Interviewer: The target is a DUF503 domain-containing protein.

Its sequence: MNVGVCKLTLRLPENQNLKGKRRVVKSLCERIRIKFNVAIAEVGNNDKWQVATLGITCVSNSNRQVEQALDQVISYIEVSRMDVEMVECEVEAISGF

The starting minibinder: MISMEKMFKILEEMLDEMAKGVSDKEIVSEFFTLHFLYRRANEEQRERIAEIGKRFVKIVLSQ

Structure prediction before any mutation:
Amino acid sequence: MNVGVCKLTLRLPENQNLKGKRRVVKSLCERIRIKFNVAIAEVGNNDKWQVATLGITCVSNSNRQVEQALDQVISYIEVSRMDVEMVECEVEAISGF
Amino acid sequence: MISMEKMFKILEEMLDEMAKGVSDKEIVSEFFTLHFLYRRANEEQRERIAEIGKRFVKIVLSQ
Repeated sequence: MNVGVCKLTLRLPENQNLKGKRRVVKSLCERIRIKFNVAIAEVGNNDKWQVATLGITCVSNSNRQVEQALDQVISYIEVSRMDVEMVECEVEAISGF
Repeated sequence: MISMEKMFKILEEMLDEMAKGVSDKEIVSEFFTLHFLYRRANEEQRERIAEIGKRFVKIVLSQ
């Protein structure tokens, strides 16, 4: 089995408080969990209300499928949310599980 | 900075709890820790990572 890991840094330039950030992040994560077969959670920078760092992981028998799944999630985030700006994205896969 | 051995122990302890059910936060945390360790592992540690990773993948796929 292969495991994909994606560390995604988002900006919320119009967000005005920590409660608003948590609402946006929670909504995004829940939508992604329903639509894609991935695990997603906020990792780091939880005290910042205009920056969110998300961790996304998936499991597949193919490295290509792992990378495709993560790319699909990234594309979904880019096109589905006008209130979020993607600043950084790191994708890696680990084999041998 | 947490030592690699402490990270291994945390992962092994979480496997016992994950058999009862696992959240996305726990899944992400575990795979990110496995990735961090994998990048830094020697041969013995790589075998330990593979053992832990196989058990964790089995739990995740059973969800």

Designer: All structures and binding outcomes here are predictions from a modeled interface, not measurements.

Interviewer: The first step mutates the binder with I27→T and V60→F. What happens?

Designer: The pair is expected to reduce affinity. On helix 2, threonine still meets target A39, though with less hydrophobic surface. On helix 3, F60 rests against target V59, which valine only grazed, but binder F31 loses that same partner, so the new ring may simply compete with it.

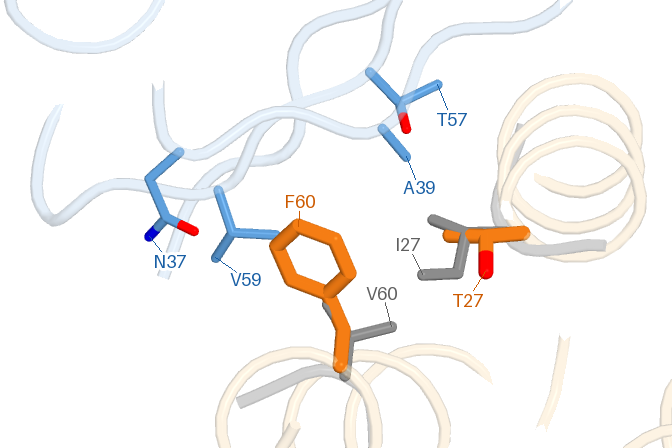
I27→T and V60→F near target A39, T57 and V59, with old side chains gray, new ones orange and target residues blue. Here and below, any dashes link polar atoms that lie close in one sampled model; only those that persist from model to model count as bonds in the text.

Interviewer: What about D24→W, on helix 2?

Designer: Predicted affinity falls sharply. Aspartate lies against target R33 and A39, forms a salt bridge with R33 and hydrogen-bonds to the I40 backbone. A bulky, uncharged indole cannot reproduce that arrangement, which probably explains why the variant has no reliable placement.

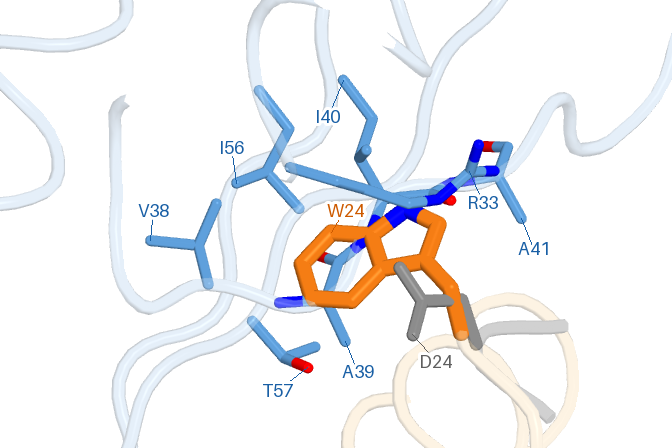
D24→W overlaid on the incumbent's pose, near target R33, A39 and I40.

Interviewer: And I27→W?

Designer: That is expected to reduce affinity greatly. Isoleucine sits against target A39, whereas the tryptophan variant finds no convincing binding mode. The ring may be too large to let helix 2 lie close to the strand.

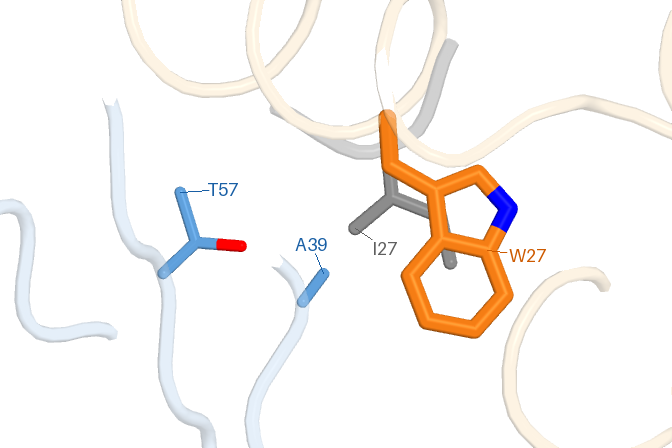
I27→W beside target A39 and T57.

Interviewer: How do V28→L and F31→W fare together?

Designer: A large loss of affinity is predicted. Binder V28 nestles among target A39, I40, A41 and G55, while binder F31 covers target V3, T57 and V59. With both enlarged, the pose becomes uncertain. Crowding is plausible, but either mutation could be responsible.

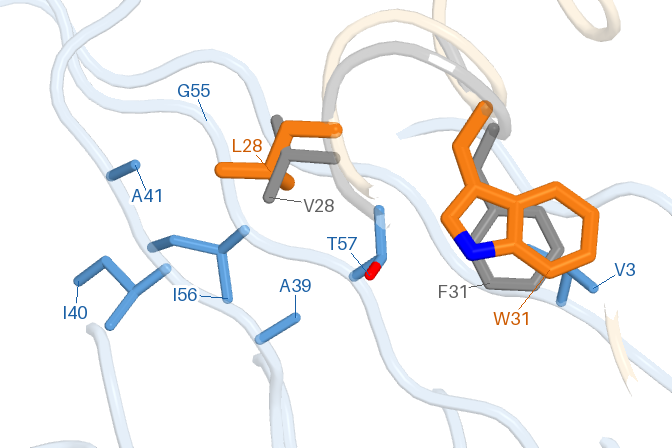
V28→L and F31→W among target V3, A39, A41, G55 and T57.

Interviewer: Next come V22→G, in a loop, and H35→F, on helix 2.

Designer: They are expected to reduce affinity. Phenylalanine keeps histidine's contacts with target V5, E92 and I94 and adds V3 and A93, but cannot hydrogen-bond to E92. Binder V28 gains target T57, and binder I49 loses target F97. Position 22 has no lasting contact either way, though glycine might loosen the loop.

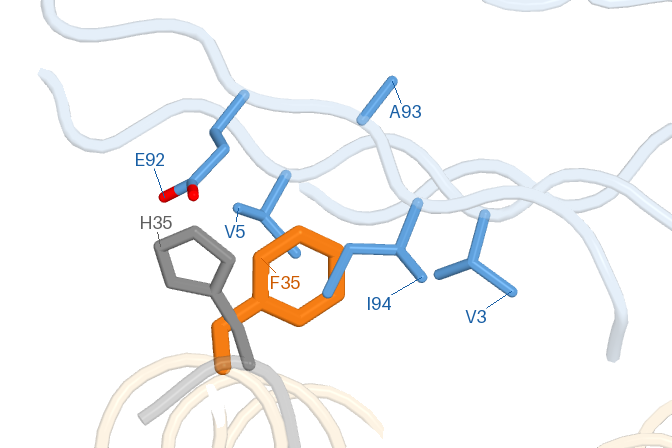
H35→F with target V3, V5, E92, A93 and I94.

Interviewer: What do D24→P and F32→D do?

Designer: They strongly reduce predicted affinity, and no dependable pose emerges. Proline removes the salt bridge to target R33 and may strain the helix. Aspartate puts a charge where the ring covered target V5, K7, G55 and T57. Either could be costly.

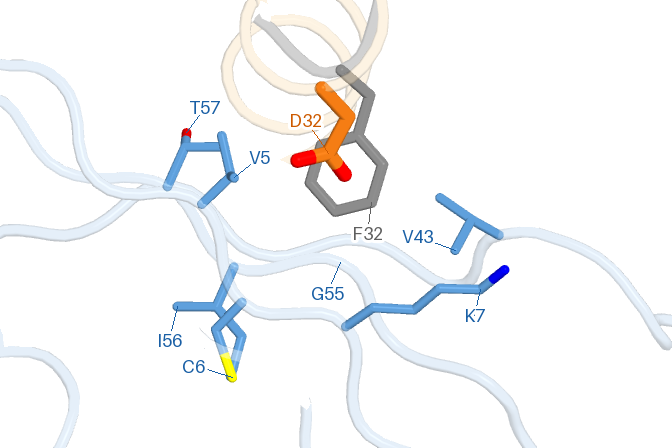
F32→D overlaid on the incumbent's pose, near target V5, K7, G55 and T57.

Interviewer: And R39→I with K54→T?

Designer: Affinity is expected to drop steeply. Arginine only brushed target E92, and lysine lay against target F97. Now the binder sits differently, with I39 on target F97 and T54 without a stable partner. Threonine may be too short to replace lysine's long hydrocarbon stem.

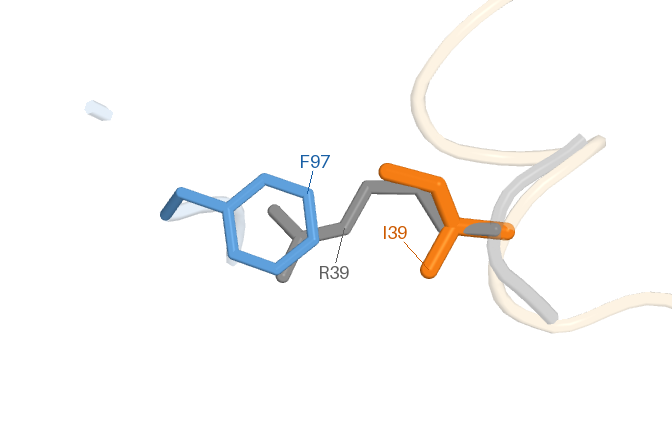
R39→I near target F97, with the old binder superimposed on the new pose.

Interviewer: H35→F returns, this time with V57→I.

Designer: Predicted affinity is essentially unchanged, so the starting design remains the incumbent. F35 again trades the hydrogen bond for broader packing, and I57 adds target V3 to valine's M1, V59 and F97. Isoleucine may offset a cost of F35, or glycine at 22 may have caused the earlier loss.

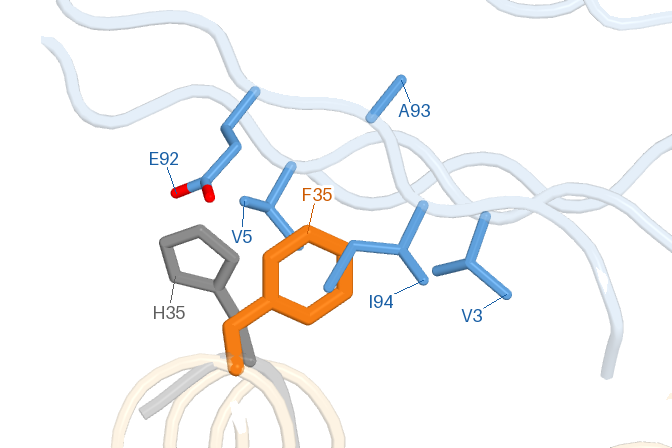
H35→F amid target V3, V5, E92, A93 and I94.

Interviewer: What follows from V28→I and L61→W?

Designer: The prediction is much reduced affinity. Binder V28 fitted against target A39 through A41 and G55, and binder L61 against target V59, but the variant cannot be placed with confidence. Both enlargements of V28 accompany losses, suggesting tight space, although neither comes alone.

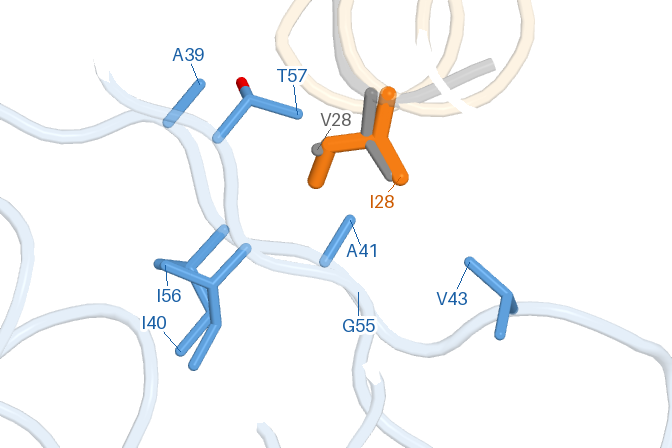
V28→I near target A39, I40, A41 and G55.

Interviewer: How about G53→F, on helix 3?

Designer: It is expected to reduce affinity. Glycine hardly reached target F97, while phenylalanine contacts both I94 and F97. However, binder I49 loses its hold on target F97, so the added ring may displace useful packing.

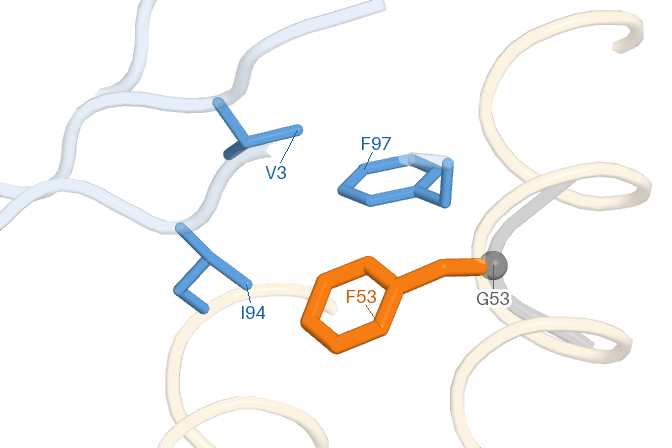
G53→F beside target V3, I94 and F97.

Interviewer: And I49→E, on the same helix?

Designer: Modeled affinity is greatly reduced. Isoleucine leaned on target F97, and with glutamate there is no trustworthy pose. A carboxylate is costly to strip of water and probably makes a poor partner for that aromatic ring.

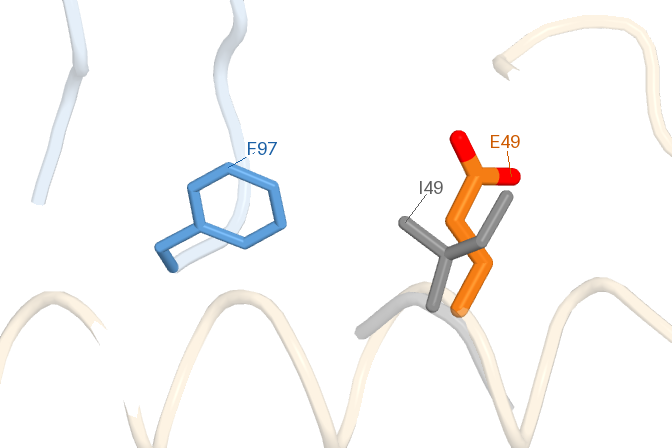
I49→E overlaid on the incumbent's pose, beside target F97.

Interviewer: The next step combines M1→G and R39→K.

Designer: This is expected to enhance affinity, and it becomes the incumbent. Lysine on helix 2 forms a salt bridge with target E92, which arginine scarcely touched. Binder position 1 makes no persistent contact before or after, so the charge pair is the likelier cause, though it is not isolated.

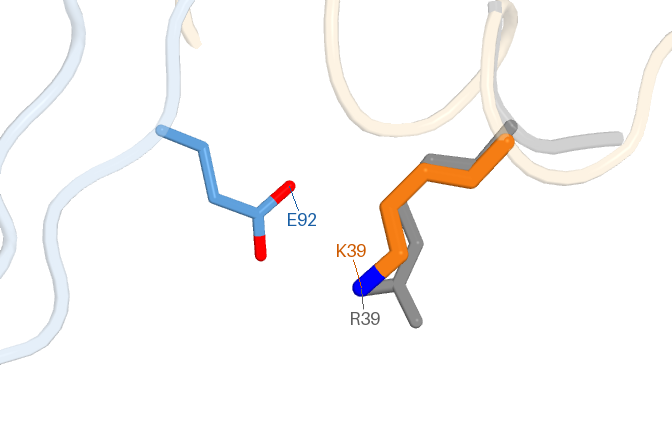
R39→K beside target E92.

Interviewer: On that background, what about F32→Y and H35→W?

Designer: Together they are predicted to reduce affinity severely. Y32 keeps target V5 and K7 but loses G55 and T57. W35 retains histidine's contacts, including the hydrogen bond, and adds target E90. Binder D24 and I49 also lose packing against target R33 and F97, respectively. The extra bulk may disturb how the helices sit.

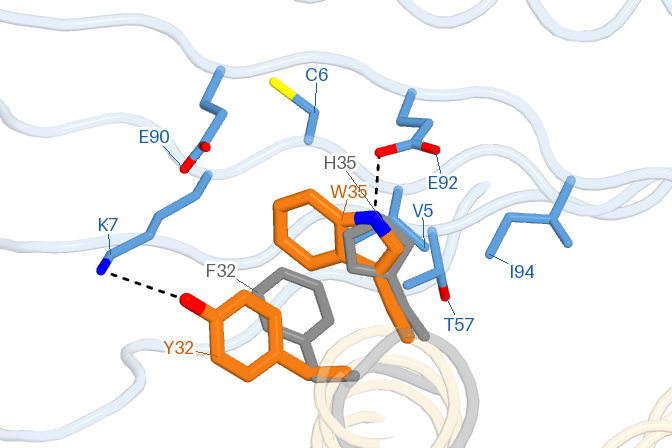
F32→Y and H35→W near target V5, K7, T57, E90, E92 and I94.

Interviewer: What comes of S29→N and E44→R?

Designer: Enhanced affinity is predicted, and both mutations join the incumbent. Serine had no regular partner, asparagine just grazes target V43, and binder position 44 stays out of steady contact. Binder L34 now reaches target F97, which may help, but the contacts at the mutated positions do not explain the gain.

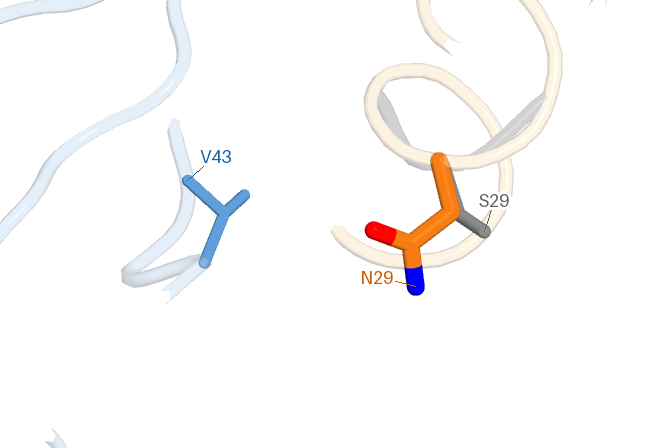
S29→N near target V43.

Interviewer: Then K25→G and K39→G?

Designer: Expected affinity is far lower. Binder K25 rested on target A41 and binder K39 paired with target E92, and the glycines keep neither interaction. The pose shifts, and binder I49 leaves target F97. Two flexible glycines may also destabilize helix 2.

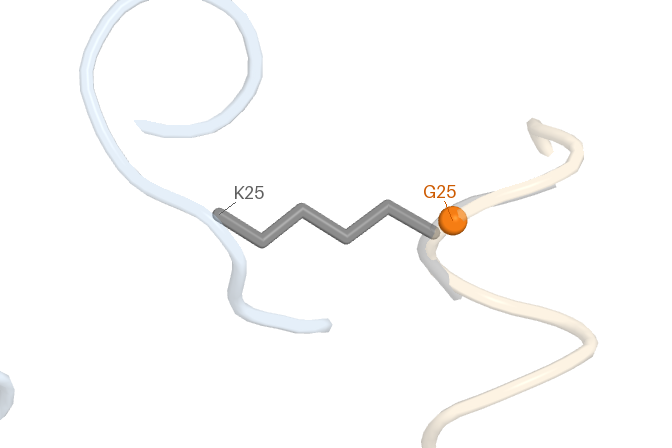
K25→G, with the old binder superimposed on the new pose and no target residue close enough to draw.

Interviewer: How do E30→T and V57→T turn out?

Designer: They are expected to reduce affinity substantially. The binder adopts another pose, where T30 skims target A39, unlike the unengaged glutamate, and T57 loses valine's contacts with target M1, V59 and F97. Threonine resembles valine in shape, so its hydroxyl may be what this nonpolar patch disfavors.

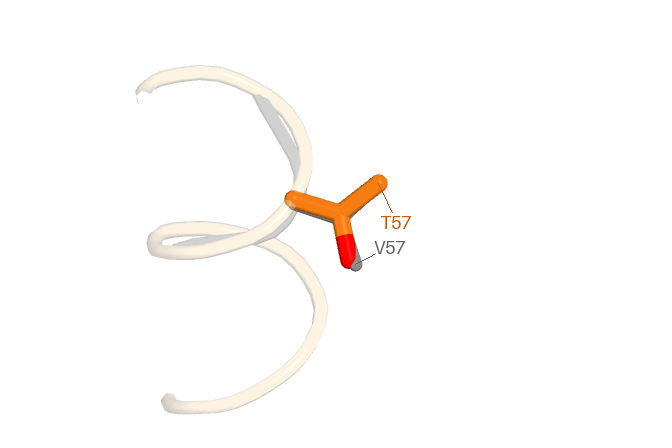
V57→T, with the old binder superimposed on the new pose and no target residue within drawing range.

Interviewer: What about F31→A?

Designer: It is expected to enhance affinity and is carried forward. Alanine keeps target T57 but gives up V3 and V59. Binder L34 gains target I94, while binder Y38 gains target F97 and a hydrogen bond to the S95 backbone. Meanwhile, binder F32 loses target T57, and binder V57 loses target F97. Removing the ring plausibly lets helix 2 settle better against the target's terminal strand.

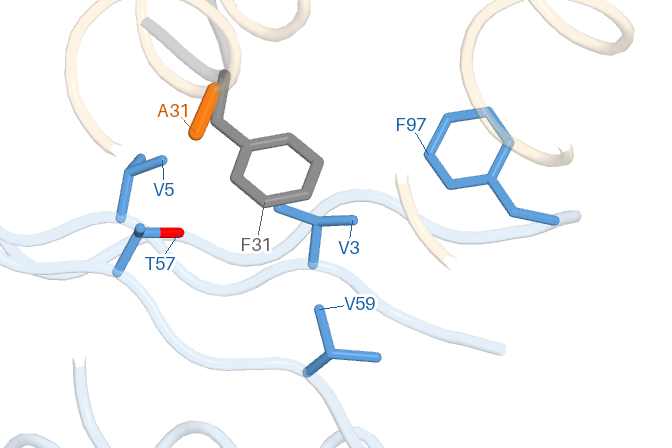
F31→A among target V3, V5, T57, V59 and F97.

Interviewer: And G53→W with V57→F?

Designer: A major reduction in affinity is predicted. W53 reaches target V3 and F97, where glycine merely grazed F97, and F57 adds target N2, V3 and F97 to M1 and V59. Binder I27 and A50 gain contacts too. But binder L34 loses target I94 and F97, and binder Y38 loses target I94, suggesting that bulk on helix 3 pries part of helix 2 away.

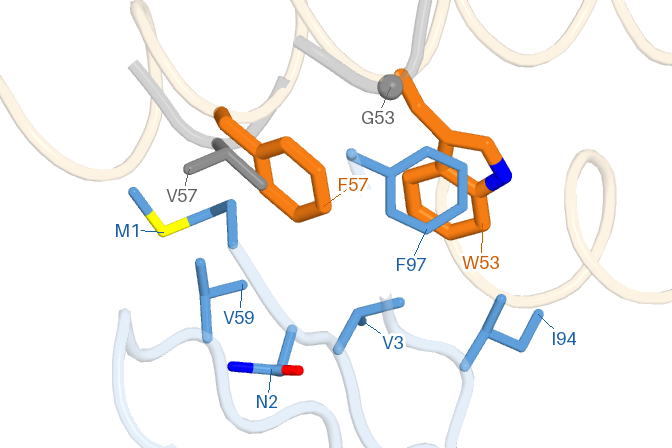
G53→W and V57→F near target M1, N2, V3, V59, I94 and F97.

Interviewer: Which design is best overall?

Designer: The incumbent, carrying M1→G, S29→N, F31→A, R39→K and E44→R. These are expected to enhance affinity greatly over the start, and the interface is modeled with confidence.

Its sequence: GISMEKMFKILEEMLDEMAKGVSDKEIVNEAFTLHFLYKRANERQRERIAEIGKRFVKIVLSQ

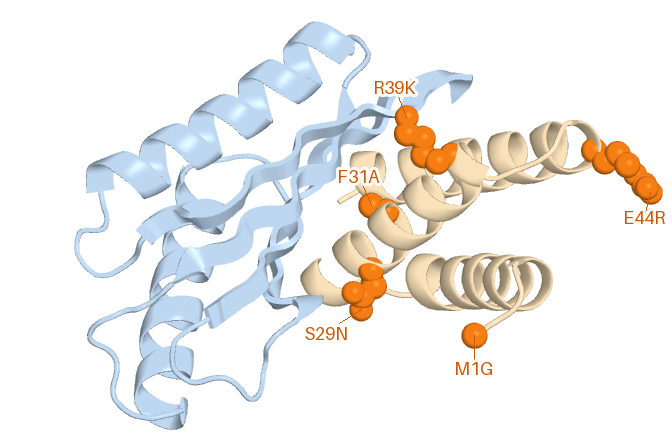
The whole final complex, with the target pale blue, the binder pale orange and side chains that differ from the start as orange spheres.

Interviewer: So what does this target want from a binder?

Designer: The predictions favor a helix lying across the target's largely nonpolar strands, with a charge pair at each end: binder D24 with target R33, and binder K39 with target E92. Between them, they favor modest hydrophobic side chains at binder I27 and V28, alanine at 31 and phenylalanine at 32. Binder H35 and Y38 combine packing with hydrogen bonds, and L34 and Y38 cover target I94 and F97.

On helix 3, they favor keeping binder I49 and the long K54 against target F97, with aliphatic side chains at binder 57, 60 and 61 around target V59. They disfavor tryptophan at 24 or 27, glutamate at 49 and large rings at 53. Paired mutations also caution against polar replacements at 32 or 57 and glycines in helix 2. Above all, added bulk can win local contacts yet lower predicted affinity, so judge each side chain by what its neighbors gain or lose as well.